# Nanobody design against a DUF4376 domain-containing protein

This site on a DUF4376 domain-containing protein posed a problem of mixed chemistry. Its helices and adjoining loops set charged groups, which are costly to bury without partners, among aromatic and aliphatic side chains.

Target sequence: MSVTDKSLTNEEIRARYFQRDLPIDRHGNFMERIGAQDQGRTGFCALLHYHLIEGMSDKEALARMKLYEMSEIEANFTLKRTKEFIANVLEIDLDEIRGNLKSTARYIYEDVQKMLLELDHRYEDERHGYIEFEGSHFQADESSRTILGQYIQADTAPEYWLDTLNTKHSPFTVDQCKALLGAIVARDQVLHSAMADNKRQIRELAEKRDYTGLKTLSESLGM

Starting nanobody: EVQLVESGGGLVQPGGSLRLSCAASGRGFDRLAMAWFRQAPGQEREFVAGIGALDGSTLYADSVRGRFTNSRDNSKNTLYLQMNSLRAEDTAVYYCAAKYVLGSYFNIDEDKYRYWGQGTLVTVSS

Backbone model:
Amino acid sequence: MSVTDKSLTNEEIRARYFQRDLPIDRHGNFMERIGAQDQGRTGFCALLHYHLIEGMSDKEALARMKLYEMSEIEANFTLKRTKEFIANVLEIDLDEIRGNLKSTARYIYEDVQKMLLELDHRYEDERHGYIEFEGSHFQADESSRTILGQYIQADTAPEYWLDTLNTKHSPFTVDQCKALLGAIVARDQVLHSAMADNKRQIRELAEKRDYTGLKTLSESLGM
Amino acid sequence: EVQLVESGGGLVQPGGSLRLSCAASGRGFDRLAMAWFRQAPGQEREFVAGIGALDGSTLYADSVRGRFTNSRDNSKNTLYLQMNSLRAEDTAVYYCAAKYVLGSYFNIDEDKYRYWGQGTLVTVSS
């Protein structure tokens, strides 16, 4: 593997790099995926070029490599080789990226995680929002879900159930408690599916490195 | 960024009707949950009506239920408030508000809405 890698042209290496499955080691050689060691310290060193392309400074990169107990000599050599790979093989201008706002490459790591977290927050907020049931709107917060569950488990009807307008619904039967909680859970499933679909779109665009598509989707989602 | 512009306010006699419009610009109108709020002179702003993003589910403040109808037209990126049987206490500046959501969620708490219009005045007077 390593001997044949030195026979490849920069063009051939660049083409293999954009297939996403051939990370380089700190010496610029392609390497196969390594079990648990391609995460943490080894994984960071193998992914250093992605971090640099995302706008990480030399100072930050060196500091991170020291956190992984890399010697100063090893860290400087790794940084030098990675920058040579970026400039000469990938033909990417790091100074342009670092001088610009949010580079296309930087979007993969920080902005994608931010988008995914925002979807989680929306799911939690919305699943606790008011729900329409039998022509009225009701609370669907954790307290209401718990209390409905308690009446259902005890097979006992509450004296009444308040809607969001403080109207008492009486009688309010155990079957209505079941139906209301069922409507809440059904909405949870719809919201979760919507969140999962949006997350899948984000991940697919990130995987393809379609940063224009990610920006368009982010704007359409209000992110 | 979403921009909201209200229109349709004016002077009307008690018992009359008005239709307010809120035109939205920007991407993803079909992912916006929207609401109407109003503020009478010397009072705090209050929720009037909300409408969900996808299915058009609605909630109305008790004071307007049965008289006001909230609706949306996604092809025109516009939210409507049909106000019937108007009363003097309906006199206020009416604001359109919006937030991006996953589904048909809305909230009566004005702090949950990120985008706001400038308001349109409705005066109900004989």
């Amino acid at each position: 593997m390593s001997v044949t890698d030195k026979s490849l042209t920069n063009e051939e290496i660049r083409a293999r790099y954009f297939q996403r499955d051939l990370p380089i080691d700190r010496h610029g050689n392609f390497m196969e995926r390594i079990g648990a060691q391609d995460q943490g310290r080894t994984g960071f060193c193998a992914l250093l070029h992605y971090h640099l392309i995302e706008g990480m400074s030399d100072k930050e990169a060196l500091a991170r490599m020291k956190l992984y107990e890399m010697s100063e000599i090893e860290a400087n050599f790794t940084l030098k080789r990675t920058k040579e790979f970026i400039a000469n093989v990938l033909e990417i201008d790091l100074d342009e990226i670092r001088g610009n706002l949010k580079s296309t490459a930087r979007y993969i790591y920080e902005d994608v995680q931010k988008m995914l977290l925002e979807l989680d927050h929306r799911y939690e907020d919305e699943r606790h929002g008011y729900i329409e049931f039998e022509g009225s709107h009701f609370q669907a917060d954790e307290s209401s879900r718990t209390i409905l569950g308690q009446y259902i488990q005890a097979d006992t009807a509450p004296e009444y159930w308040l809607d969001t307008l403080n109207t008492k619904h009486s009688p309010f039967t155990v079957d209505q408690c079941k139906a209301l909680l069922g409507a809440i859970v059904a909405r949870d499933q719809v919201l979760h599916s919507a969140m999962a679909d949006n997350k899948r779109q984000i991940r697919e665009l990130a995987e393809k490195r379609d940063y224009t598509g990610l920006k368009t989707l982010s704007e359409s989602l209000g992110m | 960024e979403v921009q909201l512009v209200e229109s349709g306010g004016g002077l009307v006699q008690p018992g009359g009707s008005l239709r307010l419009s809120c035109a939205a610009s920007g991407r993803g109108f079909d992912r916006l949950a929207m609401a109407w709020f109003r503020q009478a002179p010397g009072q705090e702003r209050e929720f009037v009506a909300g409408i969900g993003a996808l299915d058009g589910s609605t909630l109305y403040a008790d004071s307007v239920r049965g008289r006001f109808t909230n609706s949306r037209d996604n092809s025109k990126n516009t939210l409507y408030l049909q106000m019937n049987s108007l009363r003097a206490e309906d006199t206020a500046v009416y604001y359109c508000a919006a937030k991006y959501v996953l589904g048909s969620y809305f909230n009566i708490d004005e702090d949950k809405y990120r985008y706001w219009g400038q308001g349109t005045l409705v005066t109900v007077s004989s």

Numbering is sequential along each chain, without an antibody scheme. All structures and binding effects here were computed and would need confirming by experiment.

In the starting model, which was the first running best, CDR3 lay against the target's R122 to Y130 stretch. CDR2 met the target's H137, and CDR1 reached its E219 and L221.

## 1. R31E/L59Q/G103T

R31E/L59Q/G103T was predicted to weaken the interaction greatly. R31 had rested on target L221, L59 on Y130 and H137, and G103 had a backbone hydrogen bond to E126. The variant had no reliable placement, so the harm could not be traced to one change.

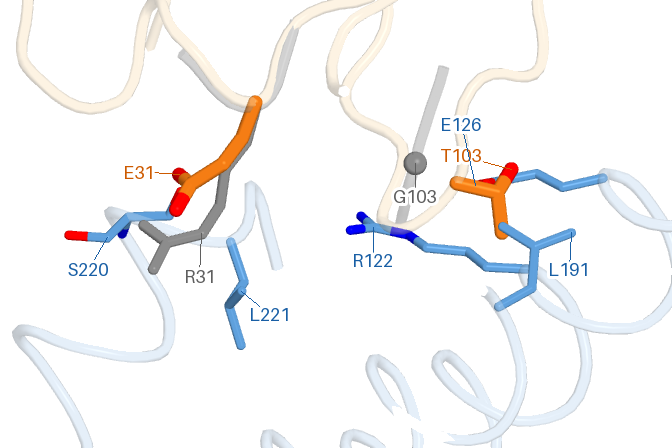
R31E and G103T overlaid on the earlier pose near target E126, L191 and L221, with old side chains gray, new ones orange and target residues blue. Throughout, dashed lines are the polar contacts of just the one model drawn; the description keeps to bonds found in a majority of the models.

## 2. R27P/G28S/F106R

The modelled interface for R27P/G28S/F106R was about equal to that of the running best. P27 still touched target E219 but lacked arginine's salt bridge, and R106 only grazed H137, where phenylalanine had packed. A new hydrogen bond from S28 to the target's S220 backbone may have offset these losses.

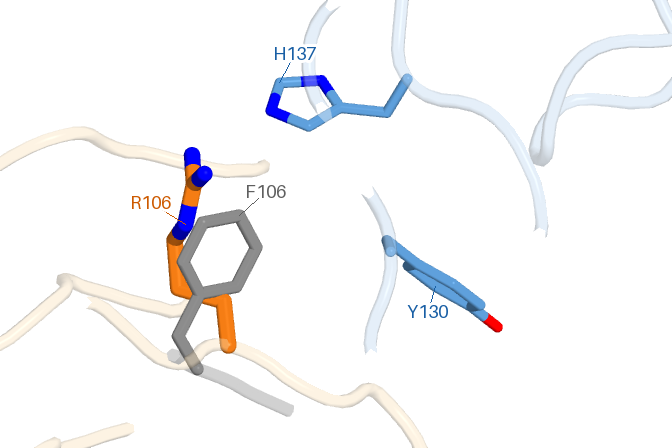
F106R beside target Y130 and H137.

## 3. R31Y/K99R

R31Y/K99R made the binder far inferior in predicted binding, leaving no trustworthy pose. R31 had contacted target L221, and K99 had formed a salt bridge with D125. Arginine kept that charge, so either its different shape or the ring at 31 may have fitted poorly.

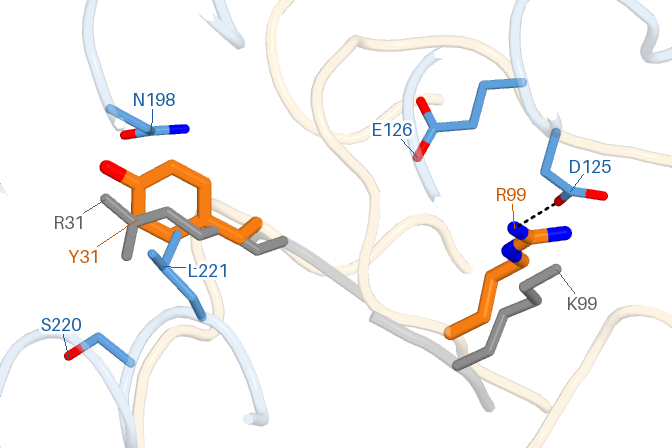
R31Y and K99R near target D125 and L221.

## 4. L102G/Y105W

L102G/Y105W sharply weakened the computed interaction, and the pose became uncertain. L102 had nestled among target R122, Y123, E126 and M195, while Y105 covered D125, E126 and G129. Glycine probably left a gap, and the larger tryptophan may have crowded its site.

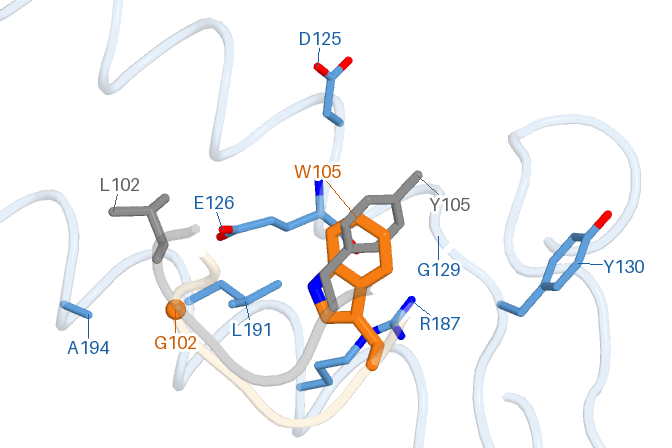
L102G and Y105W near target D125, E126, G129 and L191.

## 5. Y100W/L102S

The predicted interface for Y100W/L102S was much worse than that of the running best, with no dependable placement. Y100 had lain against target L221 and G222. A small, polar serine probably could not replace leucine's packing on Y123 and M195, though the enlarged ring at 100 could also have hurt.

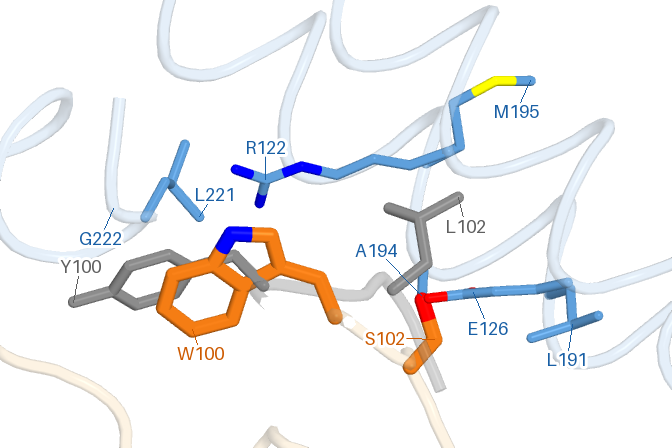
Y100W and L102S near target R122, M195 and L221.

## 6. T58E/L59V

T58E/L59V left expected binding on par with the running best. E58 lost threonine's backbone hydrogen bond to target H137, and the shorter V59 touched H137 but no longer Y130. Binder N107 now packed against Y130, perhaps compensating. Neither change was kept.

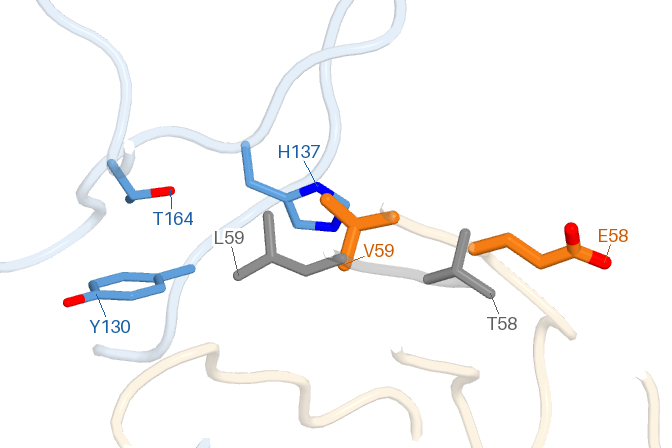
T58E and L59V beside target Y130 and H137.

## 7. R31L/Y100V

R31L/Y100V was predicted to weaken the interaction severely, and no convincing complex emerged. Both original residues had leaned on target L221, with Y100 also reaching G222. Leucine can suit such a nonpolar neighbor, whereas valine may have been too short to replace the ring.

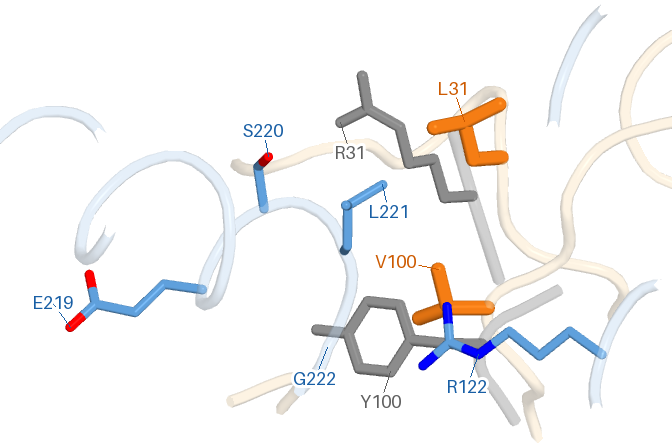
R31L and Y100V near target L221 and G222.

## 8. L59F/G103I/I108R

The computed interface for L59F/G103I/I108R was better, and this variant became the running best. F59 kept leucine's contacts with target Y130 and H137 and added L165. I103 preserved the backbone hydrogen bond to E126 while reaching the nonpolar L191. R108 packed on Y130 as isoleucine had, adding hydrogen bonds to it and to the T164 backbone.

Elsewhere, binder S104 and F106 gained backbone hydrogen bonds to target E126 and Y130, respectively. Y100 shifted from L221 to R122, and T58 lost its bond to H137. Each change added contacts, so none could take sole credit.

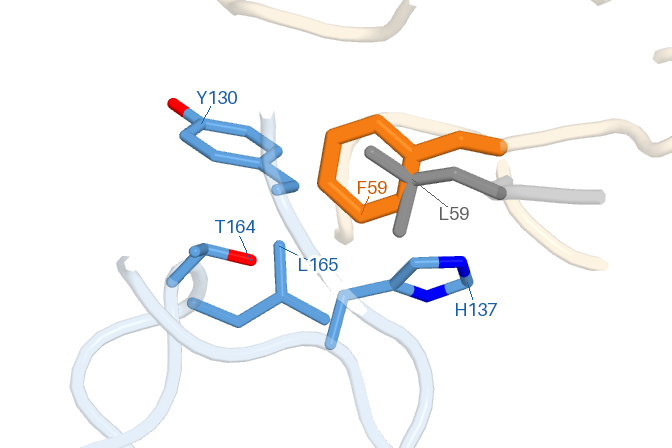
L59F among target Y130, H137, T164 and L165.

## 9. S104L/Y105G

In predicted binding, S104L/Y105G fell far below the running best and had no secure pose. S104 had bonded through its backbone to target E126. Glycine removed the ring covering D125, E126 and G129, and leucine may have been awkward beside that acidic patch.

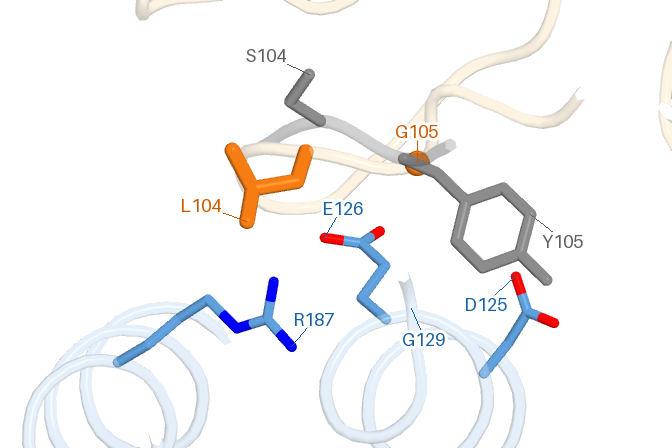
S104L and Y105G near target D125, E126 and G129.

## 10. F59Y/K99W

F59Y/K99W greatly weakened the modelled interaction, leaving its geometry unresolved. Tryptophan could not reproduce lysine's salt bridge to target D125, a plausible cause. Tyrosine also added a hydroxyl to the ring that had fitted against Y130, H137 and L165.

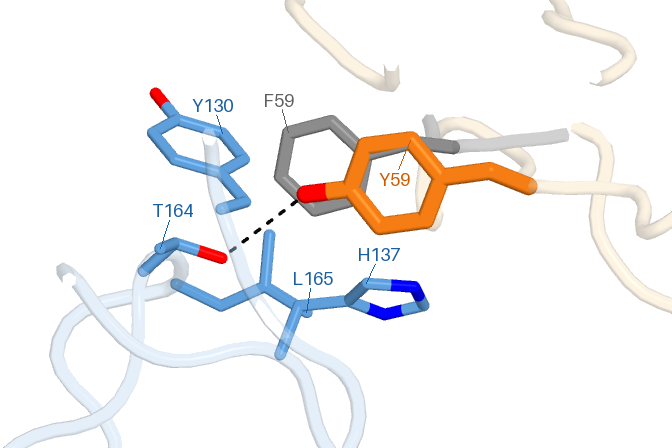
F59Y near target Y130, H137 and L165.

## 11. G28R/N107W

The expected interface for G28R/N107W was far worse, with no reliable placement. G28 had only brushed target E219, while N107 sat against Y130. Tryptophan may have been too bulky there, but the contacts did not settle the cause.

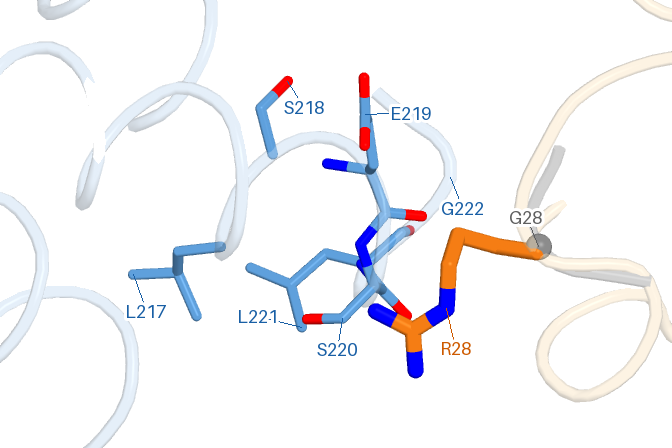
G28R overlaid on the earlier pose near target E219, S220 and L221.

## 12. Y100Q/I103S/R108N

Y100Q/I103S/R108N made predicted binding much poorer, and no credible pose remained. It removed the ring against target R122 and G222, the hydrophobic side chain against L191, and the arginine bonded to Y130 and T164. The smaller polar replacements probably could not maintain these contacts.

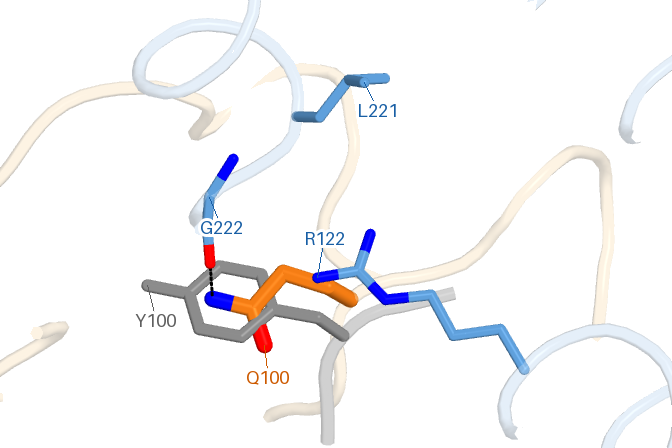
Y100Q near target R122 and G222.

## 13. Y100N/S104R

Y100N/S104R was computed to weaken the interaction substantially, with the placement in doubt. Asparagine offered less surface than tyrosine to target R122 and G222. Arginine could complement the nearby acids, but its bulk may have disturbed the backbone bond from position 104 to E126.

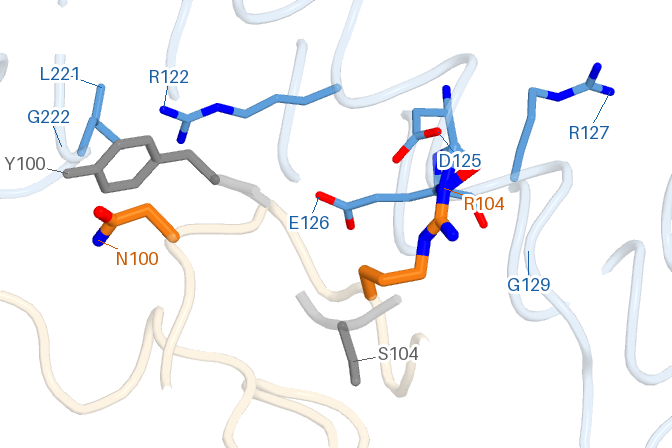
Y100N and S104R near target R122, D125 and E126.

## 14. A33G/F106L

The predicted interface for A33G/F106L was better, making it the new running best. Position 33 had no steady target contact before or after. L106 kept the backbone bond to target Y130 but lost the ring's packing.

Binder R31 gained a hydrogen bond to the target's S220 backbone, T58 regained its bond to H137, and F59 reached T164. R108 lost its packing and its backbone bond with Y130. The benefit may have come from the loops settling differently.

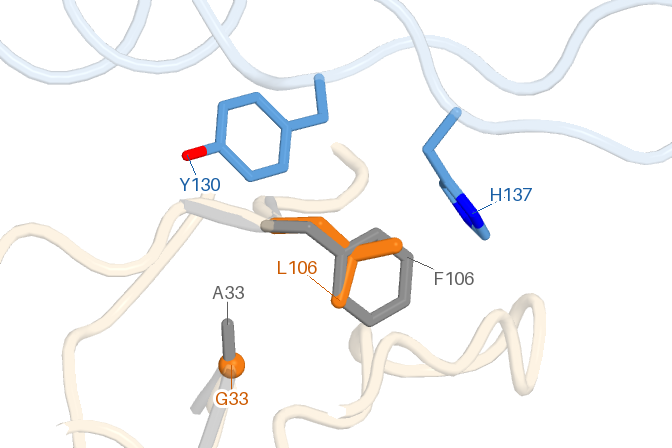
A33G and F106L, with target Y130 and H137.

## 15. Y100I/Y105I/R114F

In modelled binding, Y100I/Y105I/R114F was far inferior to the running best and lacked a dependable pose. Isoleucines replaced the rings against target R122 and D125, and phenylalanine removed the salt bridge to E118. Any of these losses could have mattered.

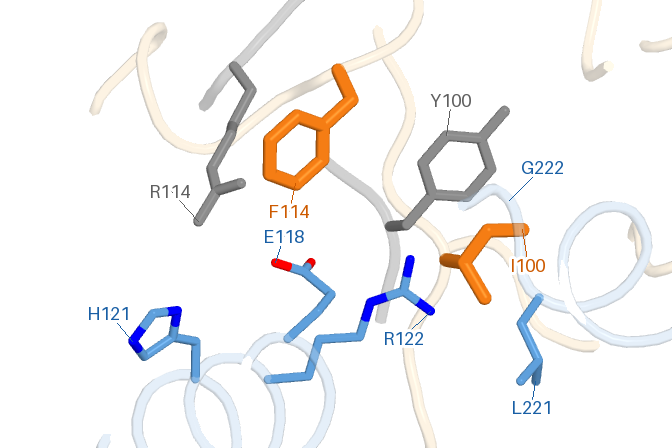
Y100I and R114F near target E118 and R122.

## 16. R27L/Y100I/L106Y

R27L/Y100I/L106Y was expected to weaken the interaction greatly, and its placement was uncertain. Leucine could not form R27's salt bridge to target E219, and position 106 had bonded to Y130 through its backbone. Variant 2 had tolerated losing that bridge, and a ring had occupied 106 before, so Y100I seemed the likeliest cause.

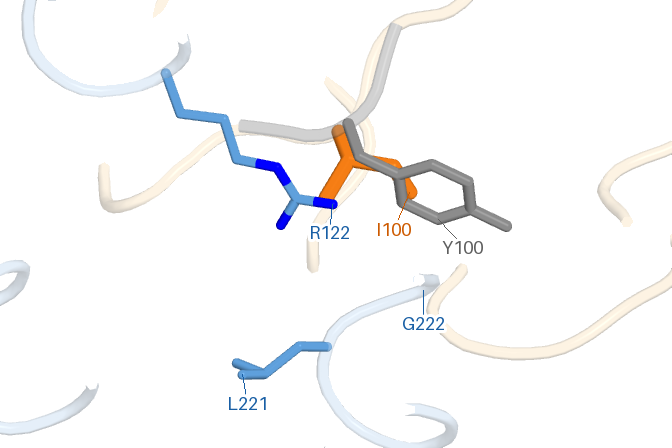
Y100I near target R122 and G222.

## 17. G28K/R31L/A53G

The computed interface for G28K/R31L/A53G was better, and all three changes were kept. K28 packed against target S220, where glycine had made no steady contact. L31 gave up arginine's bond to the S220 backbone but kept a hydrophobic contact with L221. Position 53 made no lasting contact either way. The tolerance of R31L here cast suspicion on Y100V in variant 7, although the backgrounds differed.

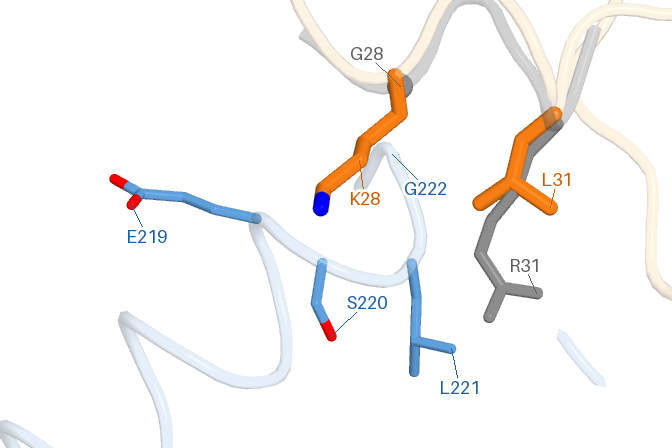
G28K and R31L beside target S220 and L221.

## What the target wants

Variant 17 was the overall best, with a confidently modelled interface and far better predicted binding than the start. It carried G28K/R31L/A33G/A53G/L59F/G103I/F106L/I108R.

Final nanobody: EVQLVESGGGLVQPGGSLRLSCAASGRKFDLLGMAWFRQAPGQEREFVAGIGGLDGSTFYADSVRGRFTNSRDNSKNTLYLQMNSLRAEDTAVYYCAAKYVLISYLNRDEDKYRYWGQGTLVTVSS

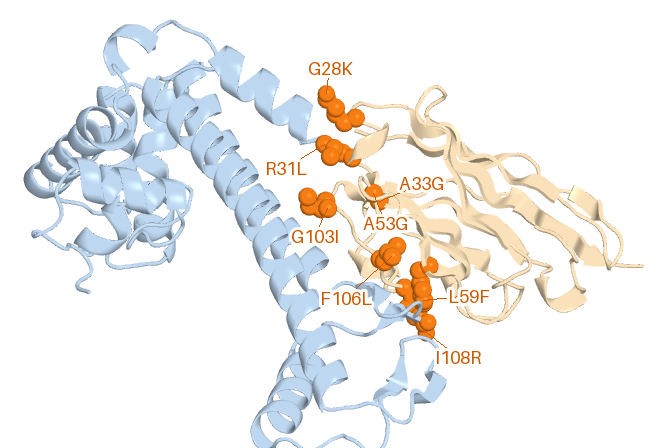
The final complex, with the target pale blue, the binder pale orange and side chains that differ from the start as orange spheres.

The predictions favored a CDR3 that bonded to target E126 through the backbone of residues 102 to 104, and to Y130 through that of 106. Its side chains were hydrophobic at L102, against Y123 and M195, and at I103, against L191. Tyrosines at 100 and 105 covered R122 and the D125 to G129 stretch.

Positive charges met the target's acids, with binder K99 and K112 at D125, R114 at E118 and R27 at E219. R108 supplied hydrogen bonds to Y130 and T164. Outside CDR3, the models favored phenylalanine at 59 against Y130, H137 and L165, and accepted leucine at 31 against L221.

The predictions argued against replacing K99, Y100 or Y105, shrinking L102, or enlarging S104. Those changes always came with others, so each warning remained an inference, best supported at Y100.